Engineer: What surface does this nanobody cover?

Analyst: A mostly helical face of PsbQ, a cyanobacterial photosystem II protein, plus a loop near its N-terminus. The structures and affinity changes here are plausible computed estimates, not measurements.

Engineer: I number both chains sequentially, without antibody conventions.

Target: MLRVPGVVADLTTSLTVEEKVAFRRQSIRVMKEQFELATVAAKAQDYAIARDNFFVPGRRIWFMFGGTIKRQSPTLYEPLQSRLNRINTSLGQSRPQQNALMSDLQEVNRLMQQAVTTSDANL

Starting binder: QVQLVESGGGLVQAGGSLRLSCAASGFTFSIASMWWYRQAPGKEREWVAAINADDGDTWYADSVKGRFTISRDNAKNTVYLQMNSLKPEDTAVYYCNVFELRRDGRFRDYWGQGTQVTVSA

The two are predicted to dock like this:
């Protein structure tokens, strides 16, 4: 058994509507935290750690729950998606362009704070 | 117990097609995003495609975009990878994956055992 006690995808079928909403909110917060960790690593030019935090779990959570941001704040979703795609390309390279990467990560972090605030306000 | 079982791999000539399947159990498939990865000999495992549960959006790695299609059948608890216009560089073991995100913010990956795809020139 590789999982710790808690919720897997199959266990969410026992959750109330309110609990599912809370799970989506927490997921957006975890995503923001992962992008912040990637930013700290990228600032130190530790691109291996930046990649680890950005792709797993950051981009993975974005794919799972970015739909909440899209529905609640479509004008926030589009610039996030664009910046995340640029970062994905940059971190996929052996030598990322540091200034451009940091600018994109900093903007993602700013937009993610707004996404967290919007998610909290809607309940 | 989360279980993922890939099938449909094999030997195919370049330009050919294959359809991979991943049978899933031990979790509520209809609310889980599903992922395909691959690993060529001597290389790190790389992401290939994803399909979310929310609105069925799909994402593809640049190297496979336009050639591969991910889809799902929630009634059969199965995710598929249709691979067209196959190239020798697509040769790899293909893995199905589900990503668990816990309510406390912790996360985990679950992997199948993989299915071999070999593309001959």

The first design changes CDR1 Trp35 to Phe and, in CDR3, Phe99 to Ala and Gly105 to Phe. On the target, Trp35 touches Arg60 and Phe63, Phe99 covers Pro57, Arg60, Ile61 and Met64, and Gly105 grazes Gln26 and Val30.

Analyst: It ranks better and becomes the current lead. The pose shifts, Phe35 keeps the Phe63 contact, and Ala99 contributes little. Phe105 covers target Phe23, Gln26, Ser27 and Val30, plausibly a gain, though no mutation is isolated.

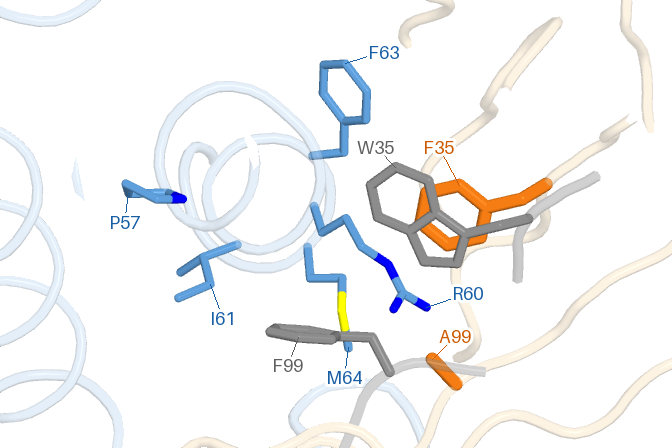
Phe99 to Ala and Trp35 to Phe by Arg60, Phe63 and Met64, with old side chains gray, new orange and target residues blue. In every panel, a dashed line is a polar contact in that particular model; the discussion ignores those that don't recur across predictions.

Engineer: What about Asn97 to Gly, Arg103 to Glu and Phe105 to Asn, all in CDR3? Besides Phe105's patch, only Asn97's brush with target Arg60 is involved.

Analyst: That ranks far worse, with no reliable pose. Losing the aromatic ring is one possible cause.

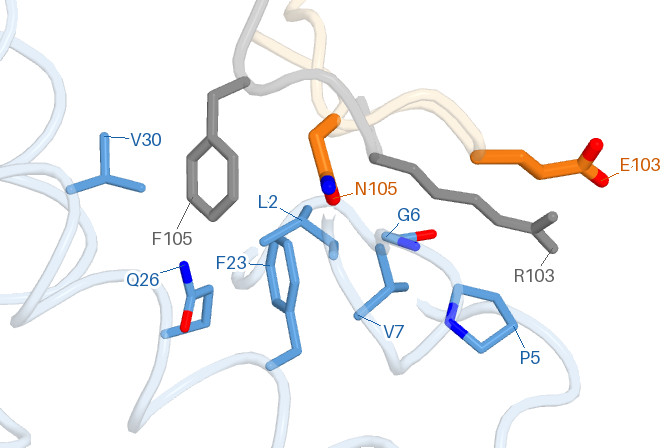
Phe105 to Asn and Arg103 to Glu, overlaid on the earlier pose, near target Phe23 and Val30.

Engineer: Ser33 to Gln in CDR1, with Leu101 to Met and Arg103 to Gly? Ser33 skims target Phe63 and Met64, Leu101 meets Val8, Phe23 and Phe65, and Arg103 has no stable partner.

Analyst: The design is expected to reduce affinity. Gln33 bonds to Phe63's backbone, but Met101 lacks leucine's backbone bond to Val8, perhaps a cost of the shifted pose.

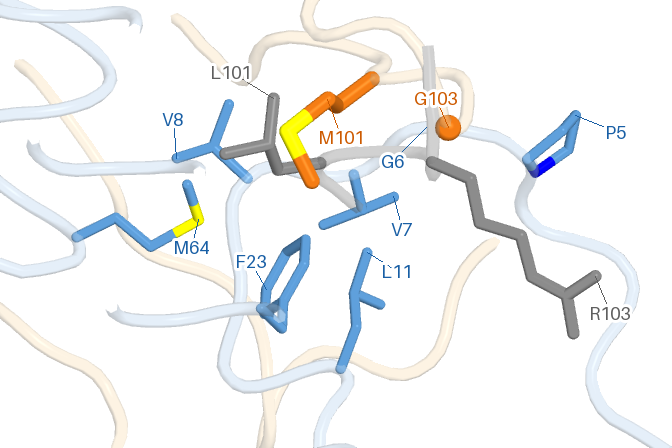
Leu101 to Met and Arg103 to Gly by target Val8, Leu11 and Phe23.

Engineer: Ala32 to His, plus CDR2's Asn52 to Phe and Trp59 to Leu? Ala32 and Asn52 graze target Leu11 and Phe63 respectively; Trp59 rests on Phe63 and hydrogen-bonds to Gln81.

Analyst: It ranks far worse, and its placement is uncertain. Leucine cannot supply tryptophan's side-chain hydrogen bond, which may contribute.

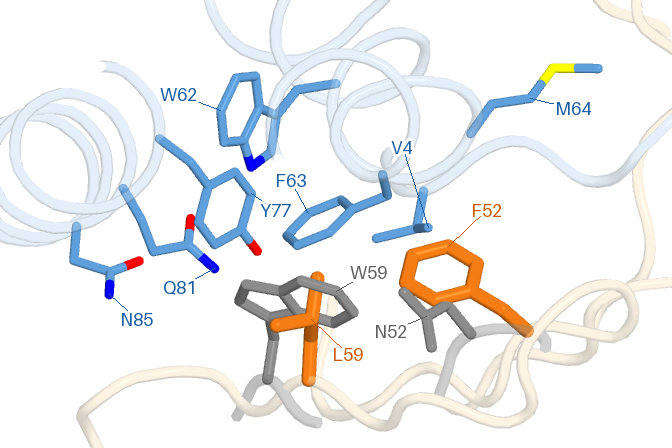
Trp59 to Leu and Asn52 to Phe near target Phe63 and Gln81.

Engineer: Asn52 to Asp, Asp54 to Glu and Phe107 to Leu? Asn52 brushes target Phe63, Asp54 pairs with Arg71, and CDR3's Phe107 lies against Val56, Arg60 and Met64.

Analyst: Affinity is expected to fall. No dependable pose emerges, so contacts cannot say why.

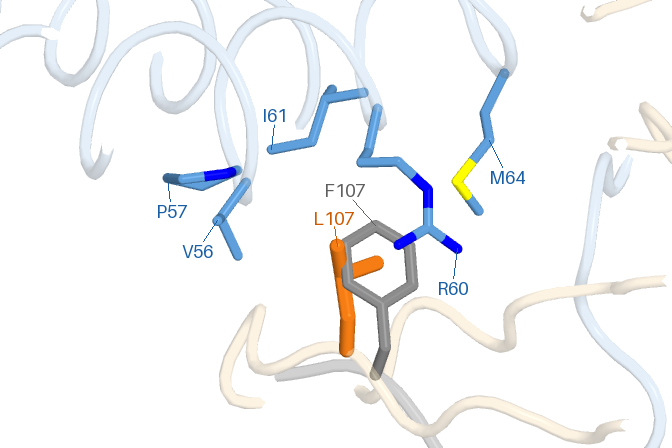
Phe107 to Leu beside target Val56, Arg60 and Met64.

Engineer: Ala50 to Thr alone? It sits in CDR2, against target Phe63.

Analyst: This is expected to enhance affinity and becomes the current lead. Thr50 keeps that contact, while binder Phe35 gains Arg60 and Met64. The branched side chain probably tightens local packing.

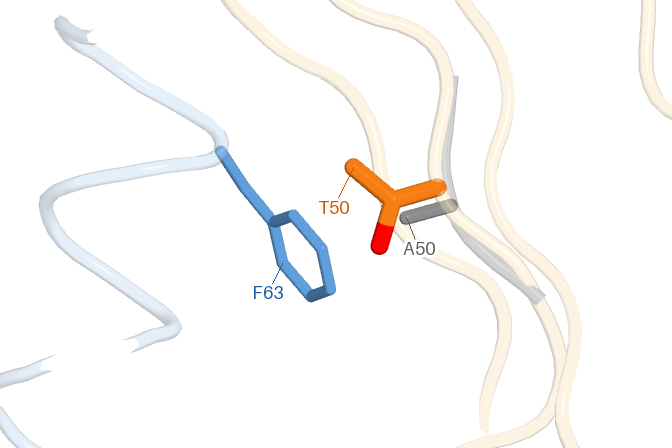
Ala50 to Thr beside target Phe63.

Engineer: Phe105 to Leu, at the target's Phe23 to Val30 patch?

Analyst: A large drop in affinity is expected. The pose moves, and leucine reaches only target Leu2 and Val30. Hydrophobicity alone seems insufficient without a broad ring.

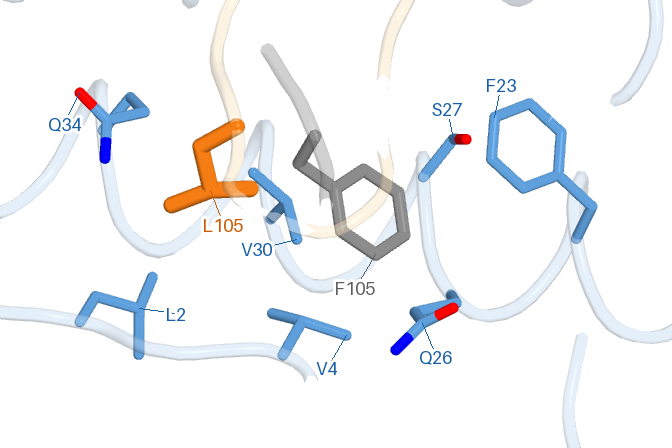
Phe105 to Leu near target Leu2, Phe23 and Val30.

Engineer: Asn97 to Thr? In the current lead it hydrogen-bonds to target Arg60.

Analyst: Far worse in the ranking. The binder shifts, that bond disappears, and Phe35 leaves Arg60 and Met64. Threonine is probably too short to replace the amide.

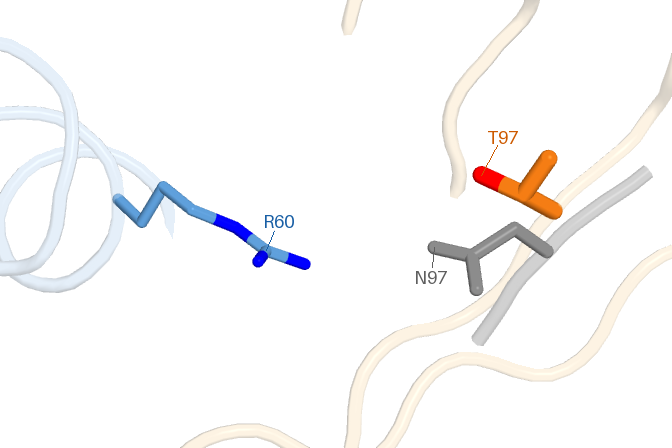
Asn97 to Thr beside target Arg60.

Engineer: Ala99 to Ser, Phe105 to Leu and Tyr110 to Lys, within CDR3? Ala99 skims target Leu11, Arg60 and Met64, Phe105 holds its patch, and Tyr110 touches Leu11.

Analyst: The combination ranks far worse. Ser99 bonds to Arg60, but Asn97 stops doing so, and Lys110 finds no partner. Leu105 keeps only Val30 and, judging by its solo result, could explain the drop.

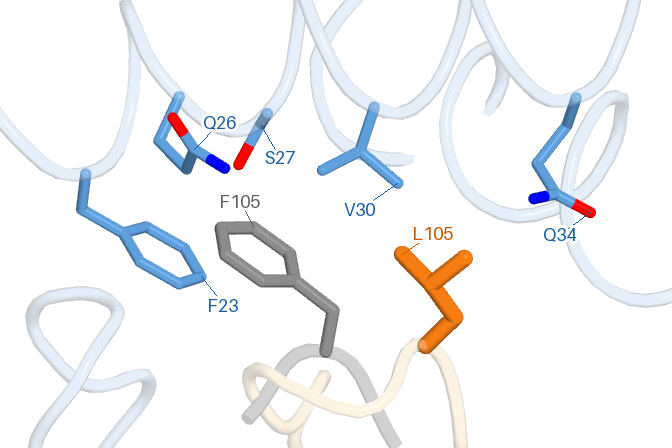
Phe105 to Leu near target Phe23, Gln26 and Val30.

Engineer: And Phe105 to Leu with Arg103 to Asp and Arg108 to Lys? Arg103 grazes target Leu15 and Phe23; Arg108 has no lasting contact.

Analyst: Affinity is expected to fall sharply. In a shifted pose, Asp103 meets target Gly6, but Leu105 merely brushes Val30 and Gln34, again suggesting the ring is missed.

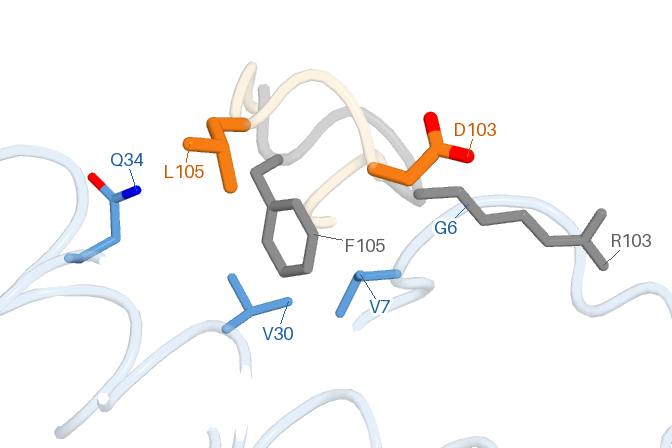
Arg103 to Asp and Phe105 to Leu near target Gly6 and Val30, with the old binder overlaid on the new pose.

Engineer: Ile31 to Met, where CDR1 touches target Val8?

Analyst: It ranks far worse. Met31 has no steady partner, the pose moves, and binder Phe35 and Leu101 lose Met64 and Ile61 respectively. That wider disturbance may matter more than the Val8 contact.

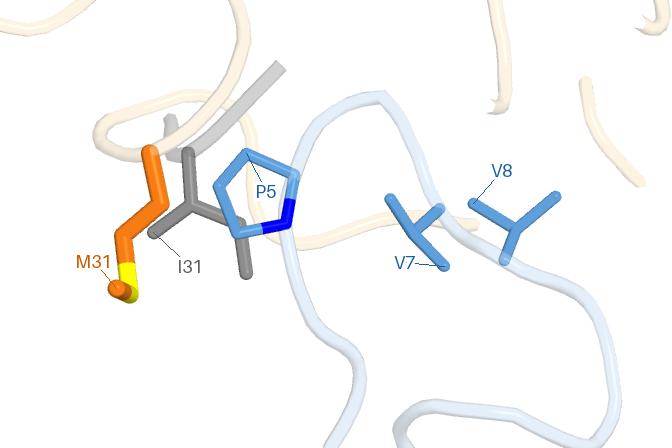
Ile31 to Met by target Pro5, Val7 and Val8.

Engineer: Asp57 to Met, Asn97 to Phe and Glu100 to Phe? CDR2's Asp57 bonds to target Lys70 and Tyr77, Asn97 to Arg60, and CDR3's Glu100 touches Leu11.

Analyst: Together they are expected to reduce affinity. The pose shifts and Phe100 meets Asp10. Met57 and Phe97 keep their neighbors but trade polar bonds for packing, probably a poor exchange beside charged groups.

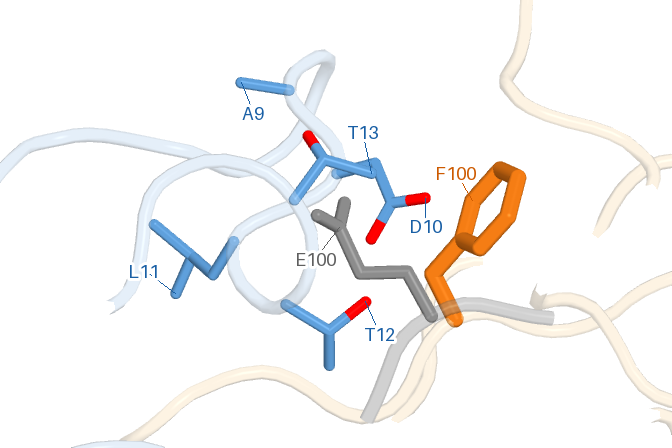
Glu100 to Phe near target Asp10 and Leu11.

Engineer: Asp57 to Ser and Asn97 to Asp, at those same polar contacts, with Leu101 to Phe? Leu101 nestles against target Phe23, Ile61 and Phe65.

Analyst: This ranks far worse, although Asp97 forms a salt bridge with Arg60 and Phe101 touches more residues. The binder moves and both its Lys70 salt bridges vanish, which may outweigh those gains.

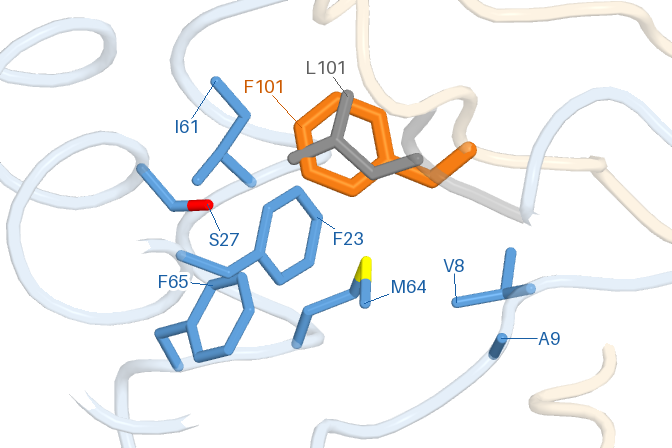
Leu101 to Phe among target Phe23, Ile61 and Phe65.

Engineer: Phe27 to Tyr, Asp55 to Asn and Phe105 to Asp? CDR1's Phe27 touches target Leu11, CDR2's Asp55 pairs with Lys70, and Phe105 covers its usual patch.

Analyst: Much lower affinity is expected. Tyr27 keeps Leu11 in a shifted pose, but Asn55 loses the salt bridge and Asp105 barely reaches Val30. A charge probably suits that largely nonpolar patch poorly.

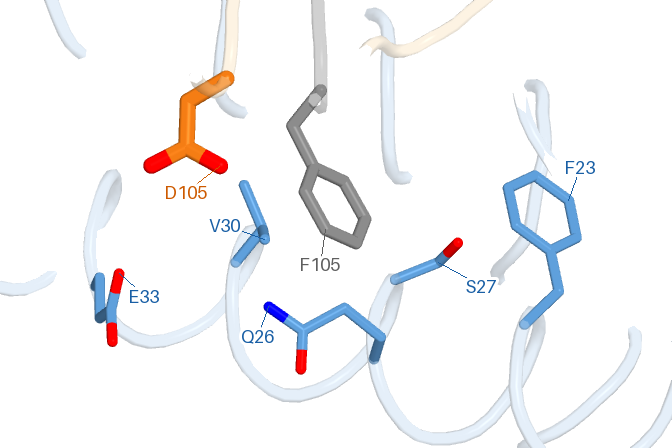
Phe105 to Asp near target Phe23, Val30 and Glu33.

Engineer: Phe105 to Trp, with Thr50 to Met at target Phe63, and the unpartnered Arg108 to Gln?

Analyst: It ranks worse. Trp105 and Met50 keep the same partners, but the binder shifts and loses hydrogen bonds to target Tyr77 and Gln81. Either larger side chain might be displacing it.

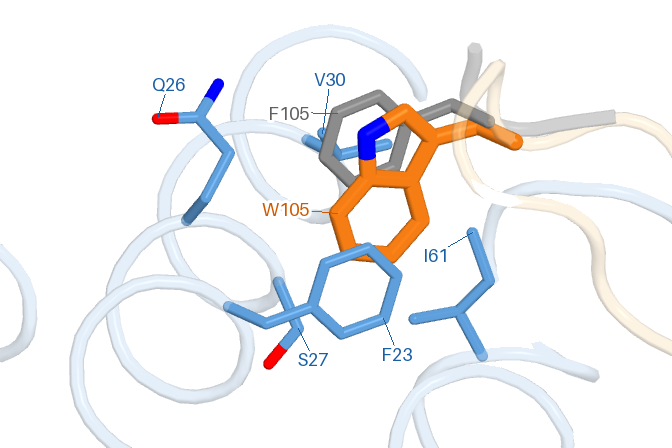
Phe105 to Trp against target Phe23, Gln26, Ser27 and Val30.

Engineer: Ser33 to Trp, Glu100 to Gln and Phe107 to Tyr? They touch, in order, target Met64, Leu11, and the area around Pro57 and Arg60.

Analyst: The ranking is far worse, without a trustworthy pose. Crowding by Trp33 is conceivable but unproven.

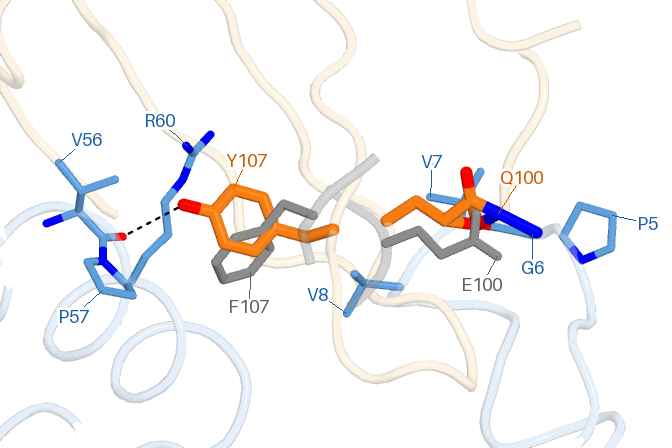
Glu100 to Gln and Phe107 to Tyr near target Val8, Pro57 and Arg60.

Engineer: Asp54 to Gly? It now only skims target Gly67, Thr68 and Arg71.

Analyst: The mutation is expected to reduce affinity. Gly54 makes no stable contact, and binder Phe35 loses Met64. Weaker attraction to Arg71 or a looser CDR2 could be responsible.

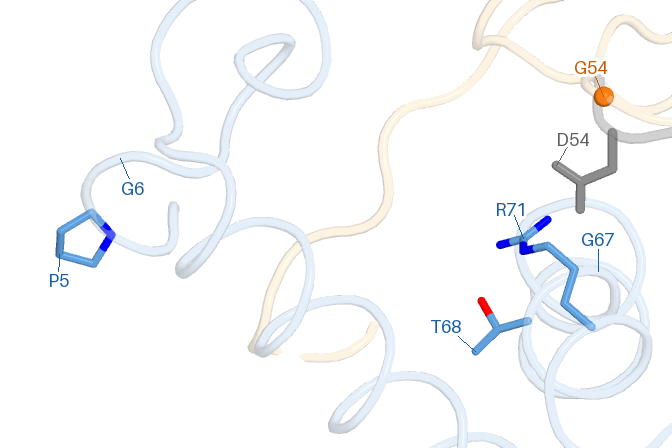
Asp54 to Gly near target Gly67, Thr68 and Arg71.

Engineer: Ile31 to Asn, Ser33 to Val and Asn52 to Arg? Their target contacts are Val8, Met64 and, faintly, Phe63, respectively.

Analyst: This ranks better and becomes the current lead. Asn31 meets Arg3, and Val33 covers Phe63 and Met64. Arg52 rests on Gly66 and hydrogen-bonds to Tyr77 and the backbone of Trp62 and Phe63. Its reach and multiple donors plausibly help, but the credit cannot be divided.

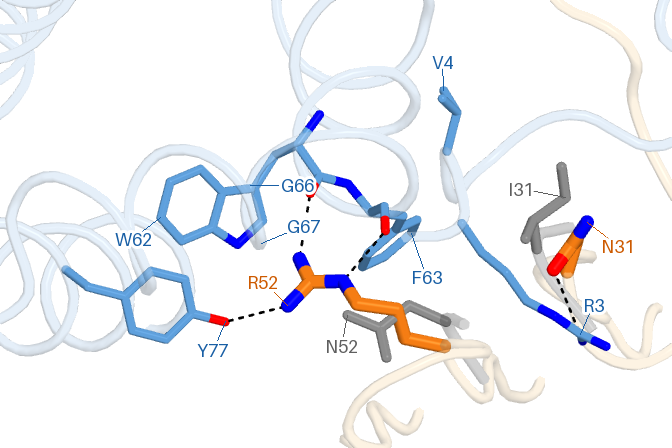
Ile31 to Asn and Asn52 to Arg near target Arg3, Trp62, Phe63 and Tyr77.

Engineer: Which design is best overall?

Analyst: That one, ranking far better than the start, with a confidently predicted interface. It carries Asn31, Val33, Phe35, Thr50, Arg52, Ala99 and Phe105.

Final binder: QVQLVESGGGLVQAGGSLRLSCAASGFTFSNAVMFWYRQAPGKEREWVATIRADDGDTWYADSVKGRFTISRDNAKNTVYLQMNSLKPEDTAVYYCNVAELRRDFRFRDYWGQGTQVTVSA

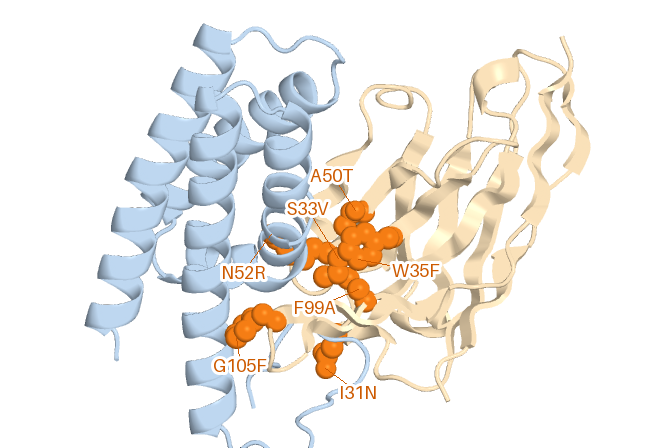
The final complex, with the target pale blue, the binder pale orange and changed side chains as orange spheres.

Engineer: So what does this target want?

Analyst: The predictions favor phenylalanine at binder position 105, over target Phe23 to Val30, with Leu101 alongside. Around target Phe63, they favor compact Val33 and Thr50, aromatic Phe35 and Trp59, and Arg52 reaching the backbone. Target Arg60 is held by binder Tyr37, Asn97, Phe107 and Asp109, while binder aspartates 54, 55 and 57 complement target Arg71 and Lys70.

They disfavor Leu105, Thr97, Met31 and Gly54, each costly alone. Less certainly, they discourage polar residues at 105, removing those aspartates, and adding bulk that gains local contacts while shifting the whole binder.